# A nanobody against a GCN5-related N-acetyltransferase

A tryptophan on a helix marked this site on the GCN5-related N-acetyltransferase from Hyphomicrobiales, which also included a tyrosine-bearing helix and an acidic loop. Nothing here was measured: all structures and binding effects were computational predictions.

Target sequence: MWTGKGDQSVKTADGFSISDLRARPGFVGDVADRVWNAWWRSKGVPLEYITGRVQENLVSTGIPLAIVAHHGDRFLGTASLITSDMDERPQYSPWVAAVWVEPECRGEGVGSALVAAAAQAAIGQGIEIVYLCASPANSPFYERMGWRRVETGVGNLNIFSLPSTNGSAGR

Starting nanobody (VHH): EVQLVESGGGLVQPGRSLTLSCAASGFTFSNRLMGWYRQAPGKQRELVAAIDRDDTDYADSVKGRFTISRDNAKNSIYLQMNSLRPEDTALYYCAALRLISSFSFYWGQGTQVTVSS

The predicted pose of the binder on its target:
Amino acid sequence: MWTGKGDQSVKTADGFSISDLRARPGFVGDVADRVWNAWWRSKGVPLEYITGRVQENLVSTGIPLAIVAHHGDRFLGTASLITSDMDERPQYSPWVAAVWVEPECRGEGVGSALVAAAAQAAIGQGIEIVYLCASPANSPFYERMGWRRVETGVGNLNIFSLPSTNGSAGR
Amino acid sequence: EVQLVESGGGLVQPGRSLTLSCAASGFTFSNRLMGWYRQAPGKQRELVAAIDRDDTDYADSVKGRFTISRDNAKNSIYLQMNSLRPEDTALYYCAALRLISSFSFYWGQGTQVTVSS
């Protein structure tokens, strides 16, 4: 399925909401904690550095931005839109990155909704094409969502793109 | 291509000093979180020191003895290691980190520091 700028929003059919972190700053702690535990705690990085980077999303106007999936005050997951996720490919920008879903919520569409919402935020800023990278193990998830593979095996990751749907319905 | 090249390791006596250097290329250096890690034989790799812009942090075992610094004009970080002890013996790695990222964490090849009488 494609989306155009006239599409009003991605509806969360499972009773959760997706919000910009700037509108819901109370989730900064949850986002920082989950990103830290998922990728950085085992590397000895202090939580304070992660929290500081997450807090930068609160003052940004456009990119970077972070979004959260939530039910009321209950955190379900997060994704980010950032300028660069791969130093080896500076020509690709922007990127959906740092996608996390609470383990008890996986398999319920939260991850795909977060990825779609982050991509729509980029399209809403006039961006024509959005990128992400994924491990080989996670690549089928993004292919099923309609992301197109652009490169394989860059730093053991695959690169995908999602073009804006303005004027094209192609798959 | 991202490259991190460490230098300055060697064999030194306890109580002496060394300065490690890391030259970085292939990415925008000035706002990247950088760090020094070390791995002693049979141990897990551990963070020794980190620098994010002007903010520094240190492992408890090296506080007061080691100082991390950065020179954005030379795309380099340094680790001044004073009062070296035998337990500082390790392979020291330079690291570059992008904290809000899917997989952006880069290592150098390491430089050996051996502290022995």

Numbering runs sequentially along each chain and follows no antibody scheme. At the start, the binder's third variable loop, CDR3, lay against target Trp40 and reached the acidic loop at Asp85, Asp87 and Glu88. CDR1 also met target Asp87, while CDR2 faced the helix carrying Tyr49, Arg53 and Glu56. Each design was made from and compared with the best so far, called the reference.

1. In CDR3, Arg98 was changed to Glu and Phe105 to Leu. The arginine had formed a salt bridge with target Asp87 and a hydrogen bond to the Ser84 backbone; the phenylalanine had rested on target Trp40 and Lys43. Upon these replacements, the complex was predicted to form less readily. Leu105 kept both neighbours, but Glu98 only grazed Trp40. Placing an acid near the acidic loop was a plausible cause, though neither replacement was tested alone.

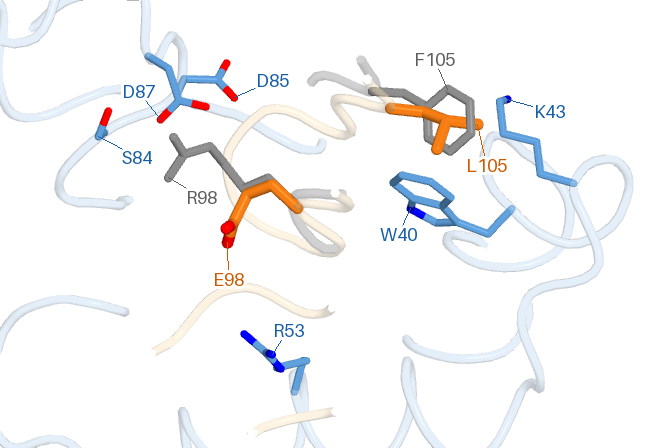
Arg98 to Glu and Phe105 to Leu, with old side chains gray, new ones orange, and target residues including Trp40, Lys43 and Asp87 blue. Only one of the repeated predictions is pictured each time, with dashes for its possible hydrogen bonds; the description keeps to bonds found in a majority of the models.

2. Leu99 in CDR3 was changed to Ile. The leucine had sat among target Trp40, Tyr49, Ile50 and Arg53, with a backbone hydrogen bond to Trp40. The predicted verdict was a large loss. Ile99 merely brushed target Arg53, suggesting that a branch next to the backbone suited this pocket poorly.

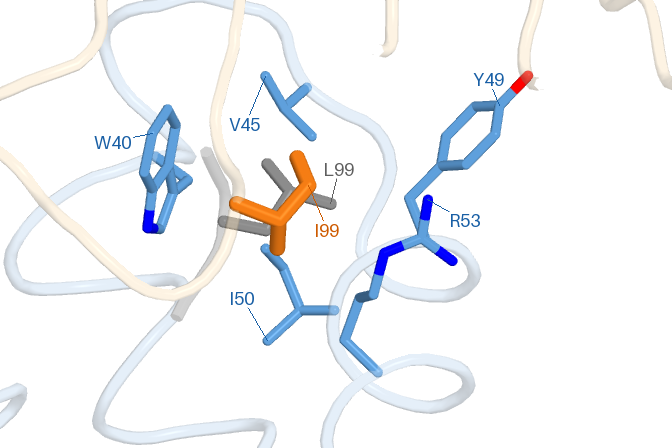
Leu99 to Ile, with target Trp40, Val45, Tyr49, Ile50 and Arg53.

3. Thr56 in CDR2 was changed to Phe, and Arg98 to His. The threonine had scarcely reached target Tyr49, whereas the arginine had engaged Ser84 and Asp87. Applied to this binder, the pair was predicted to be highly detrimental. No reliable pose emerged. A shorter, mostly neutral histidine would be unlikely to keep the salt bridge, but Phe56 may also have contributed.

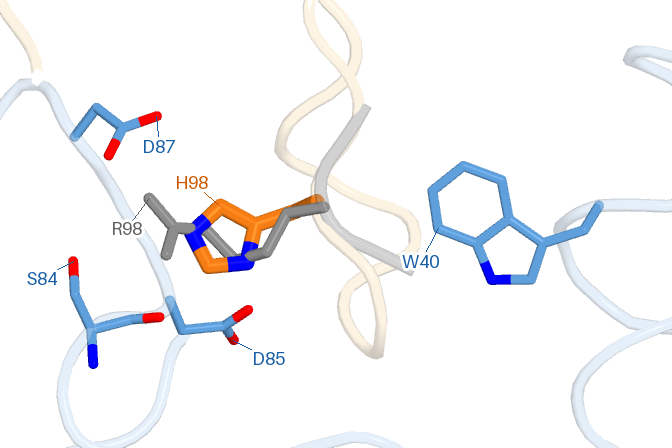
Arg98 to His, with target Trp40, Ser84, Asp85 and Asp87.

4. Binder Leu99, in its pocket between target Trp40 and the Tyr49 helix, was changed to Val. Upon this replacement, the modelled complex formed far less readily. The binder could not be placed with confidence, so contacts offered no explanation. Valine, shorter and branched like isoleucine, may have left the pocket underfilled.

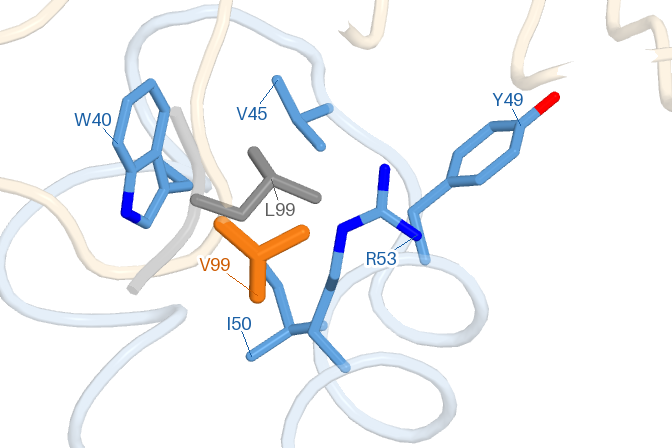
Leu99 to Val, laid onto the earlier design's pose, with target Trp40, Tyr49, Ile50 and Arg53.

5. In CDR3, Leu97 was changed to Phe and Ser102 to Pro. The leucine had touched target Trp40, and the serine had hydrogen-bonded to target Asp85. The computed verdict was a gain, and this design became the reference. Phe97 reached target Val45 as well as Trp40, Pro102 lay against target Trp39, and the backbone bond to Trp40 passed from binder Leu99 to Ile100. Broader nonpolar contact and a stiffer loop may both have helped; their shares could not be separated.

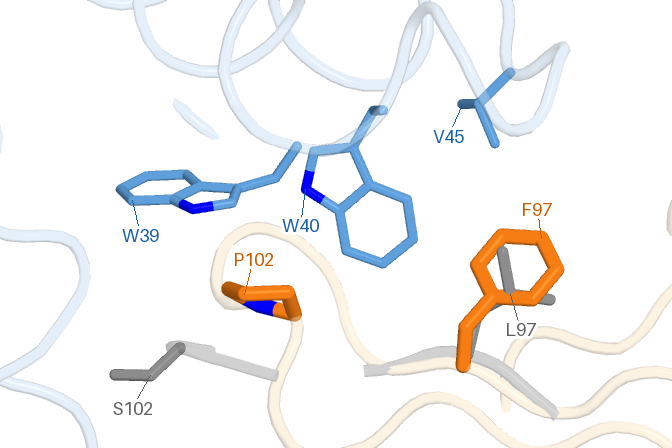
Ser102 to Pro and Leu97 to Phe, the old binder laid onto the new pose, with target Trp39, Trp40 and Val45.

6. Binder Phe105, which had leaned on target Trp40 and Lys43, was changed to Gln. The replacement was predicted to be beneficial for binding and was carried into the reference. Gln105 kept both contacts and added hydrogen bonds to Lys43 and the target's Trp39 backbone. Its amide probably satisfied polar groups that a phenyl ring could only cover.

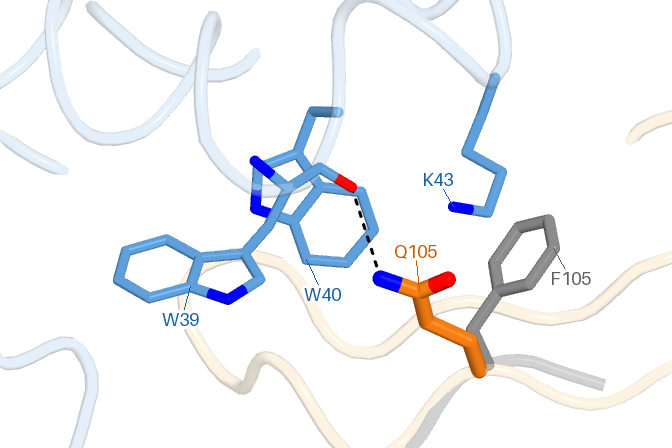
Phe105 to Gln, with target Trp39, Trp40 and Lys43.

7. Binder Leu99, still surrounded by target Trp40, Tyr49, Ile50 and Arg53, was changed to Trp. With this replacement, the complex was expected to form far less readily. The indole reached target Val54 but lost Tyr49, and binder Phe103 lost a backbone hydrogen bond to target Asp85. The bulky ring seemed to displace the neighbouring stretch of CDR3.

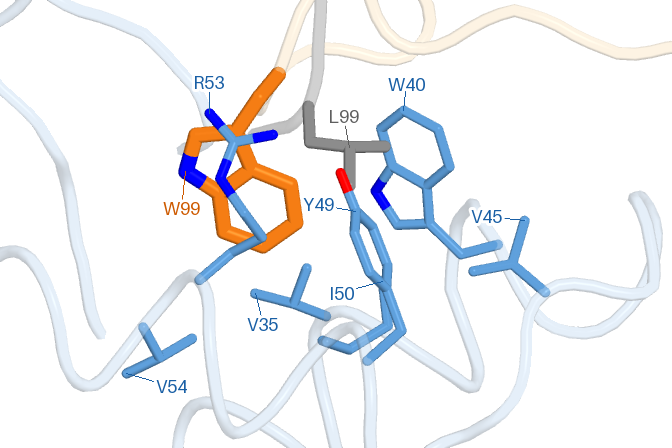
Leu99 to Trp, with target residues including Trp40, Tyr49 and Val54.

8. Asp52 in CDR2 was changed to Ala. It had touched target Tyr49 and formed a salt bridge with target Arg53. The predicted verdict was a loss. Ala52 still met Tyr49, which pointed to the missing charge pair as the likely cost, although some CDR3 contacts also lapsed.

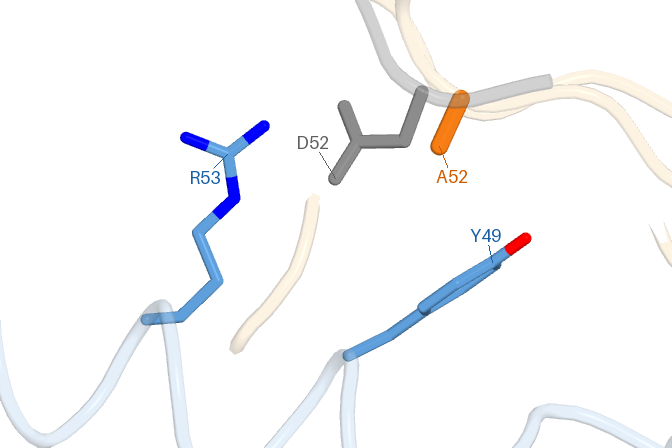
Asp52 to Ala, with target Tyr49 and Arg53.

9. In CDR3, Leu99 was changed to Ile and Ser104 to Tyr. The leucine had filled the pocket beside target Trp40, and the serine had hydrogen-bonded to the target's Asp85 backbone. Together, the replacements were predicted to be detrimental. Here Ile99 kept the leucine's neighbours, while Tyr104 exchanged the hydrogen bond for contact with target Met86, and binder Phe103 left Asp85. A looser hold on the acidic loop, from either replacement, may have been responsible.

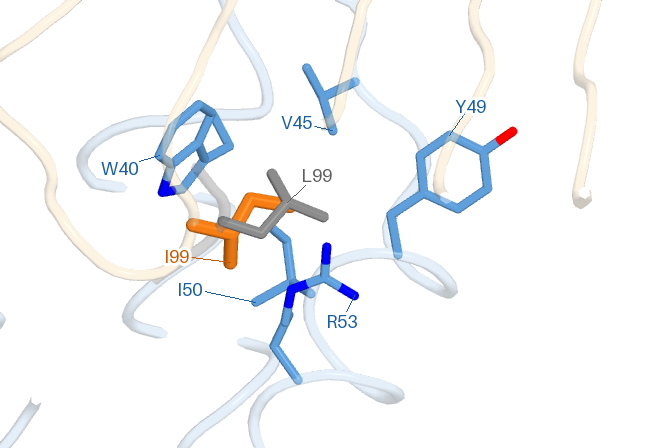
Leu99 to Ile, with target Trp40, Val45, Tyr49, Ile50 and Arg53.

10. In CDR3, Ser101 was changed to Asn and Gln105 to Thr. The serine had hydrogen-bonded to target Asp85; the glutamine had engaged target Trp39, Trp40 and Lys43. Upon these replacements, the modelled complex formed far less readily. Asn101 found no lasting partner, and Thr105 kept only the hydrogen bond to Lys43. Both remained polar, so a mismatch in length or shape at either position was the likelier fault.

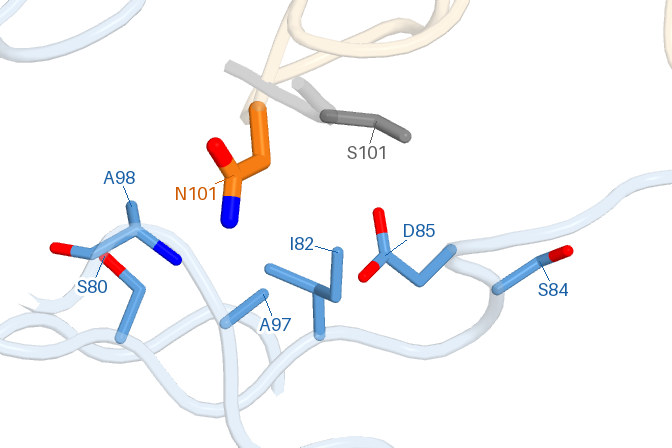
Ser101 to Asn, with target residues including Ile82, Ser84 and Asp85.

11. Binder Leu99 was changed to Tyr, at the position touching target Trp40, Tyr49, Ile50 and Arg53. The computed verdict was a large loss. Tyr99 lost target Tyr49, and binder Ile100 and Pro102 parted from target Arg53 and Ala98, respectively. As with tryptophan, the pocket appeared unable to take an aromatic ring without disturbing the loop.

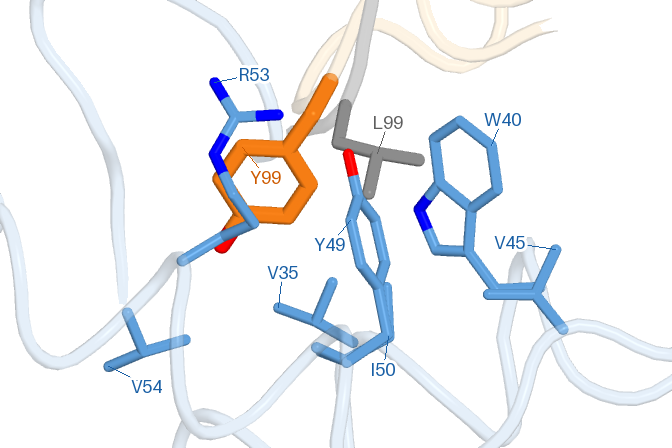
Leu99 to Tyr, with target residues including Trp40, Tyr49, Ile50 and Arg53.

12. Gly26 in CDR1 was changed to Arg, and Leu99 to Glu. The glycine had just skimmed target Asp87, and the leucine had occupied the Trp40 pocket. Applied to the reference, the pair was predicted to be strongly detrimental. Arg26 made no persistent contact, and Glu99 left the pocket for target Ile82. The cost of burying a carboxylate was a reasonable explanation, though an effect of Arg26 could not be excluded.

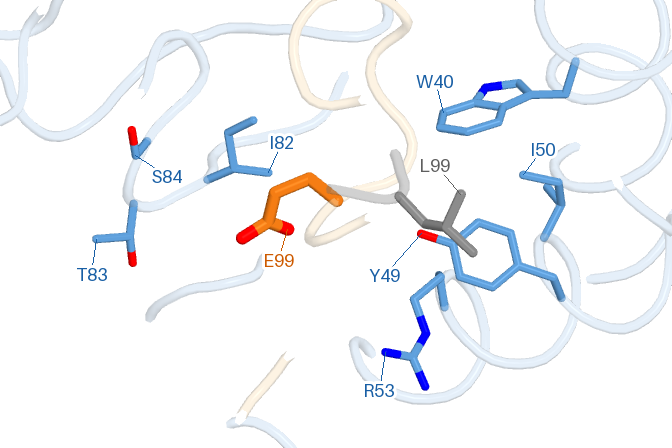
Leu99 to Glu, with target residues including Trp40, Arg53 and Ile82.

13. Binder Pro102, which had lain against target Trp39 and Ala98, was changed to Val. Upon this replacement, the complex was predicted to form about as readily, and the reference kept its proline. Val102 touched Trp39 and made a backbone hydrogen bond to target Asp85, while binder Phe103 lost its own and Gln105 lost its bond to Trp39. The gains and losses apparently cancelled.

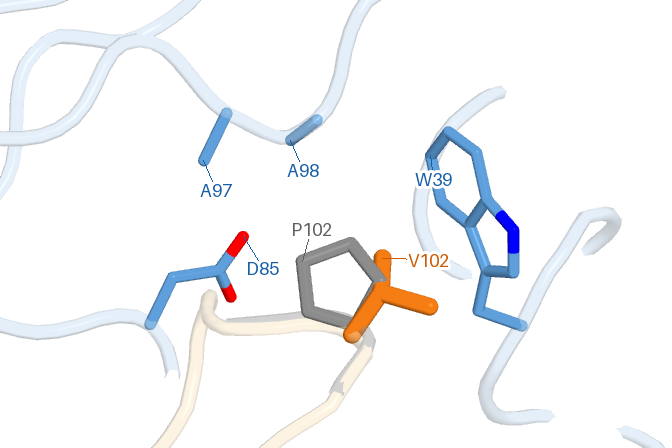
Pro102 to Val, with target Trp39, Asp85, Ala97 and Ala98.

14. Binder Gln105, hydrogen-bonded to target Lys43 and the Trp39 backbone, was changed to Tyr. The predicted verdict was a loss. Tyr105 rested on target Trp40 and Lys43 without either bond, much as the original phenylalanine had. Its hydroxyl was presumably not placed to stand in for the amide.

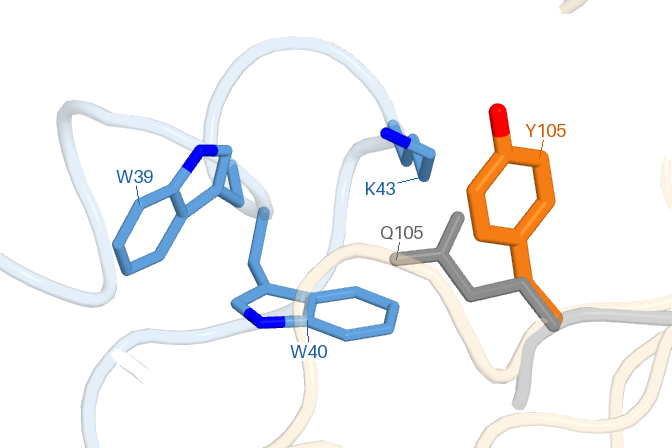
Gln105 to Tyr, with target Trp39, Trp40 and Lys43.

15. The same Gln105, beside target Trp39, Trp40 and Lys43, was changed to Val. This replacement was predicted to be highly detrimental to binding. Val105 touched Trp40 and Lys43 but made no hydrogen bonds, and binder Phe97, Pro102 and Phe103 each gave up a contact. A short, branched side chain may have unsettled the loop besides removing the amide.

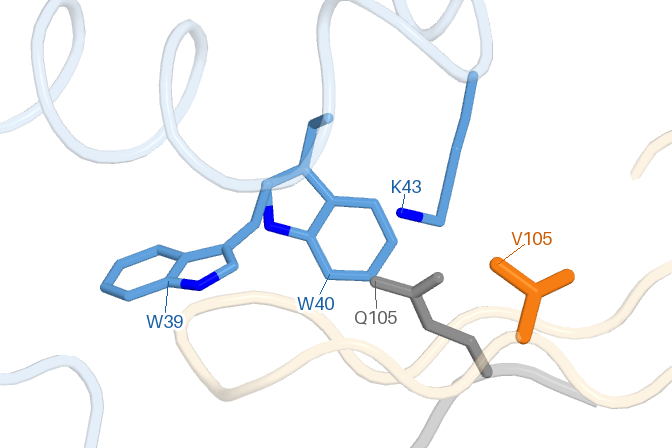
Gln105 to Val, with target Trp39, Trp40 and Lys43.

16. Arg32 in CDR1, which had formed a salt bridge with target Asp87, was changed to Phe. Upon this replacement, the modelled complex formed more readily, and the design became the reference. Phe32 lay against Asp87, and binder Ser104 gained hydrogen bonds to that residue's side chain and backbone. Meanwhile binder Phe27 left Asp87, Tyr106 lost a hydrogen bond to it, and Gln105 lost its bond to target Trp39. With binder Arg98 already paired to Asp87, a second arginine may have been dispensable, but these mixed changes did not fully explain the gain.

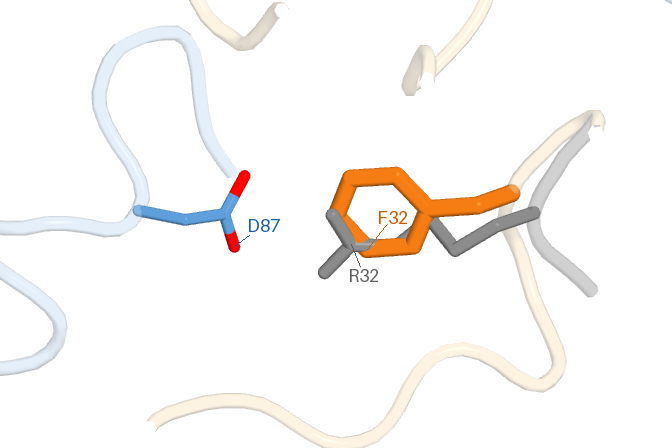
Arg32 to Phe, with target Asp87.

17. The binder's Arg53, in CDR2, was changed to Gln. It had formed a salt bridge with target Glu56 while lying near the like charge of the target's own Arg53. The computed verdict was a large loss. Gln53 held no stable contact, and several CDR3 contacts shifted. The salt bridge seemed to be worth more than any relief from repulsion.

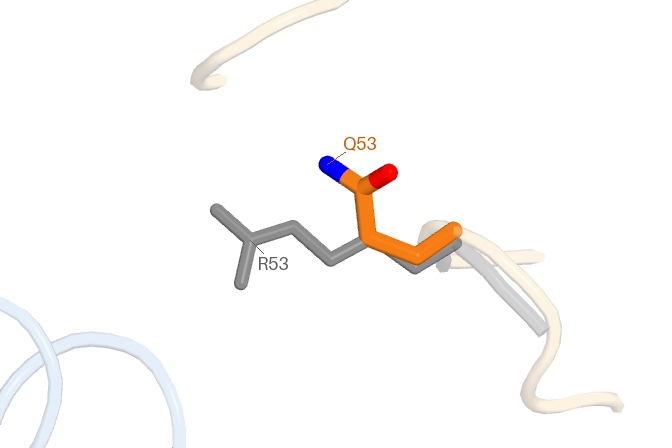
Binder Arg53 to Gln, the old binder laid onto the new pose, with no target residue near enough to be drawn.

18. In CDR2, Asp52 was changed to Leu and Thr56 to Tyr. The aspartate had paired with target Arg53 and touched Tyr49, which the threonine had only grazed. Applied to this binder, the replacements were predicted to be detrimental. Leu52 kept Tyr49 without the salt bridge, Tyr56 remained marginal, and binder Asp57 lost its packing against Tyr49. The result agreed with the alanine replacement in suggesting that position 52 needed its charge, although Tyr56 was not tested alone.

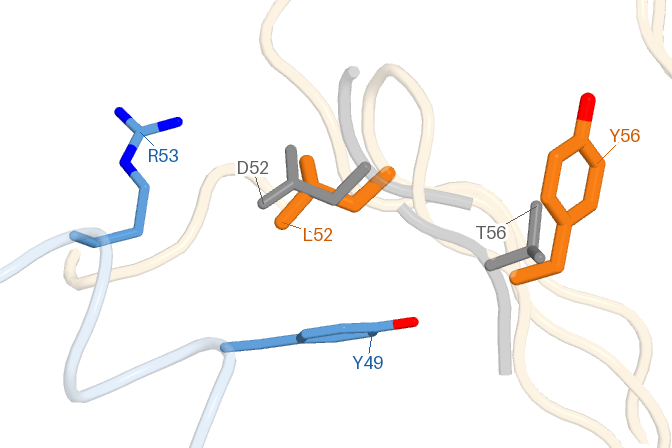
Asp52 to Leu and Thr56 to Tyr, with target Tyr49 and Arg53.

The best overall was design 16, which carried Arg32 to Phe, Leu97 to Phe, Ser102 to Pro and Phe105 to Gln. It was predicted to bind far better than the starting nanobody, and its interface was modelled with confidence.

Final sequence: EVQLVESGGGLVQPGRSLTLSCAASGFTFSNFLMGWYRQAPGKQRELVAAIDRDDTDYADSVKGRFTISRDNAKNSIYLQMNSLRPEDTALYYCAAFRLISPFSQYWGQGTQVTVSS

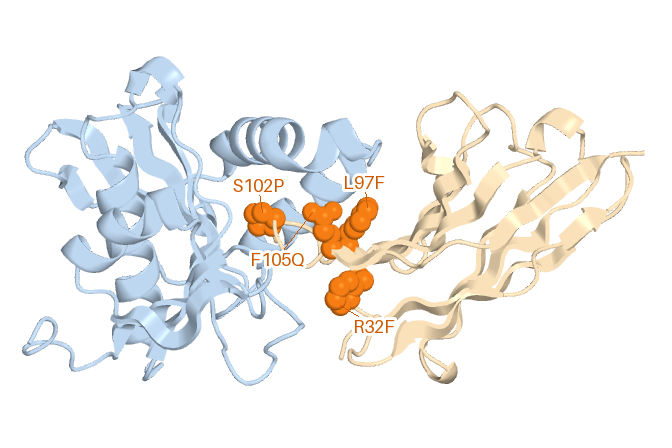
The whole final complex, target pale blue and binder pale orange, with side chains that differ from the start as orange spheres.

Against this target, the predictions favored a CDR3 fitted closely around Trp40. Binder position 99 called for leucine: isoleucine, valine, tryptophan and tyrosine each fared far worse as single replacements, as did a design containing glutamate there. Phe97 and Pro102 were favored as a pair, with valine tolerated at 102. At 105, glutamine was preferred to aromatic or short, branched side chains, although its hydrogen bonds did not persist in the final model.

Around this core, the predictions favored particular charge pairs: binder Asp52 with target Arg53, binder Arg53 with target Glu56 and, on the evidence of double replacements only, binder Arg98 with target Asp87. Similarly indirect evidence supported small hydrogen-bonding serines at binder positions 101 and 104, facing the acidic loop. Position 32 was the exception, where phenylalanine was preferred to a salt-bridging arginine. The changes to avoid, by these predictions, were reshaping Leu99, removing the amide of Gln105 and neutralizing the paired charges of CDR2.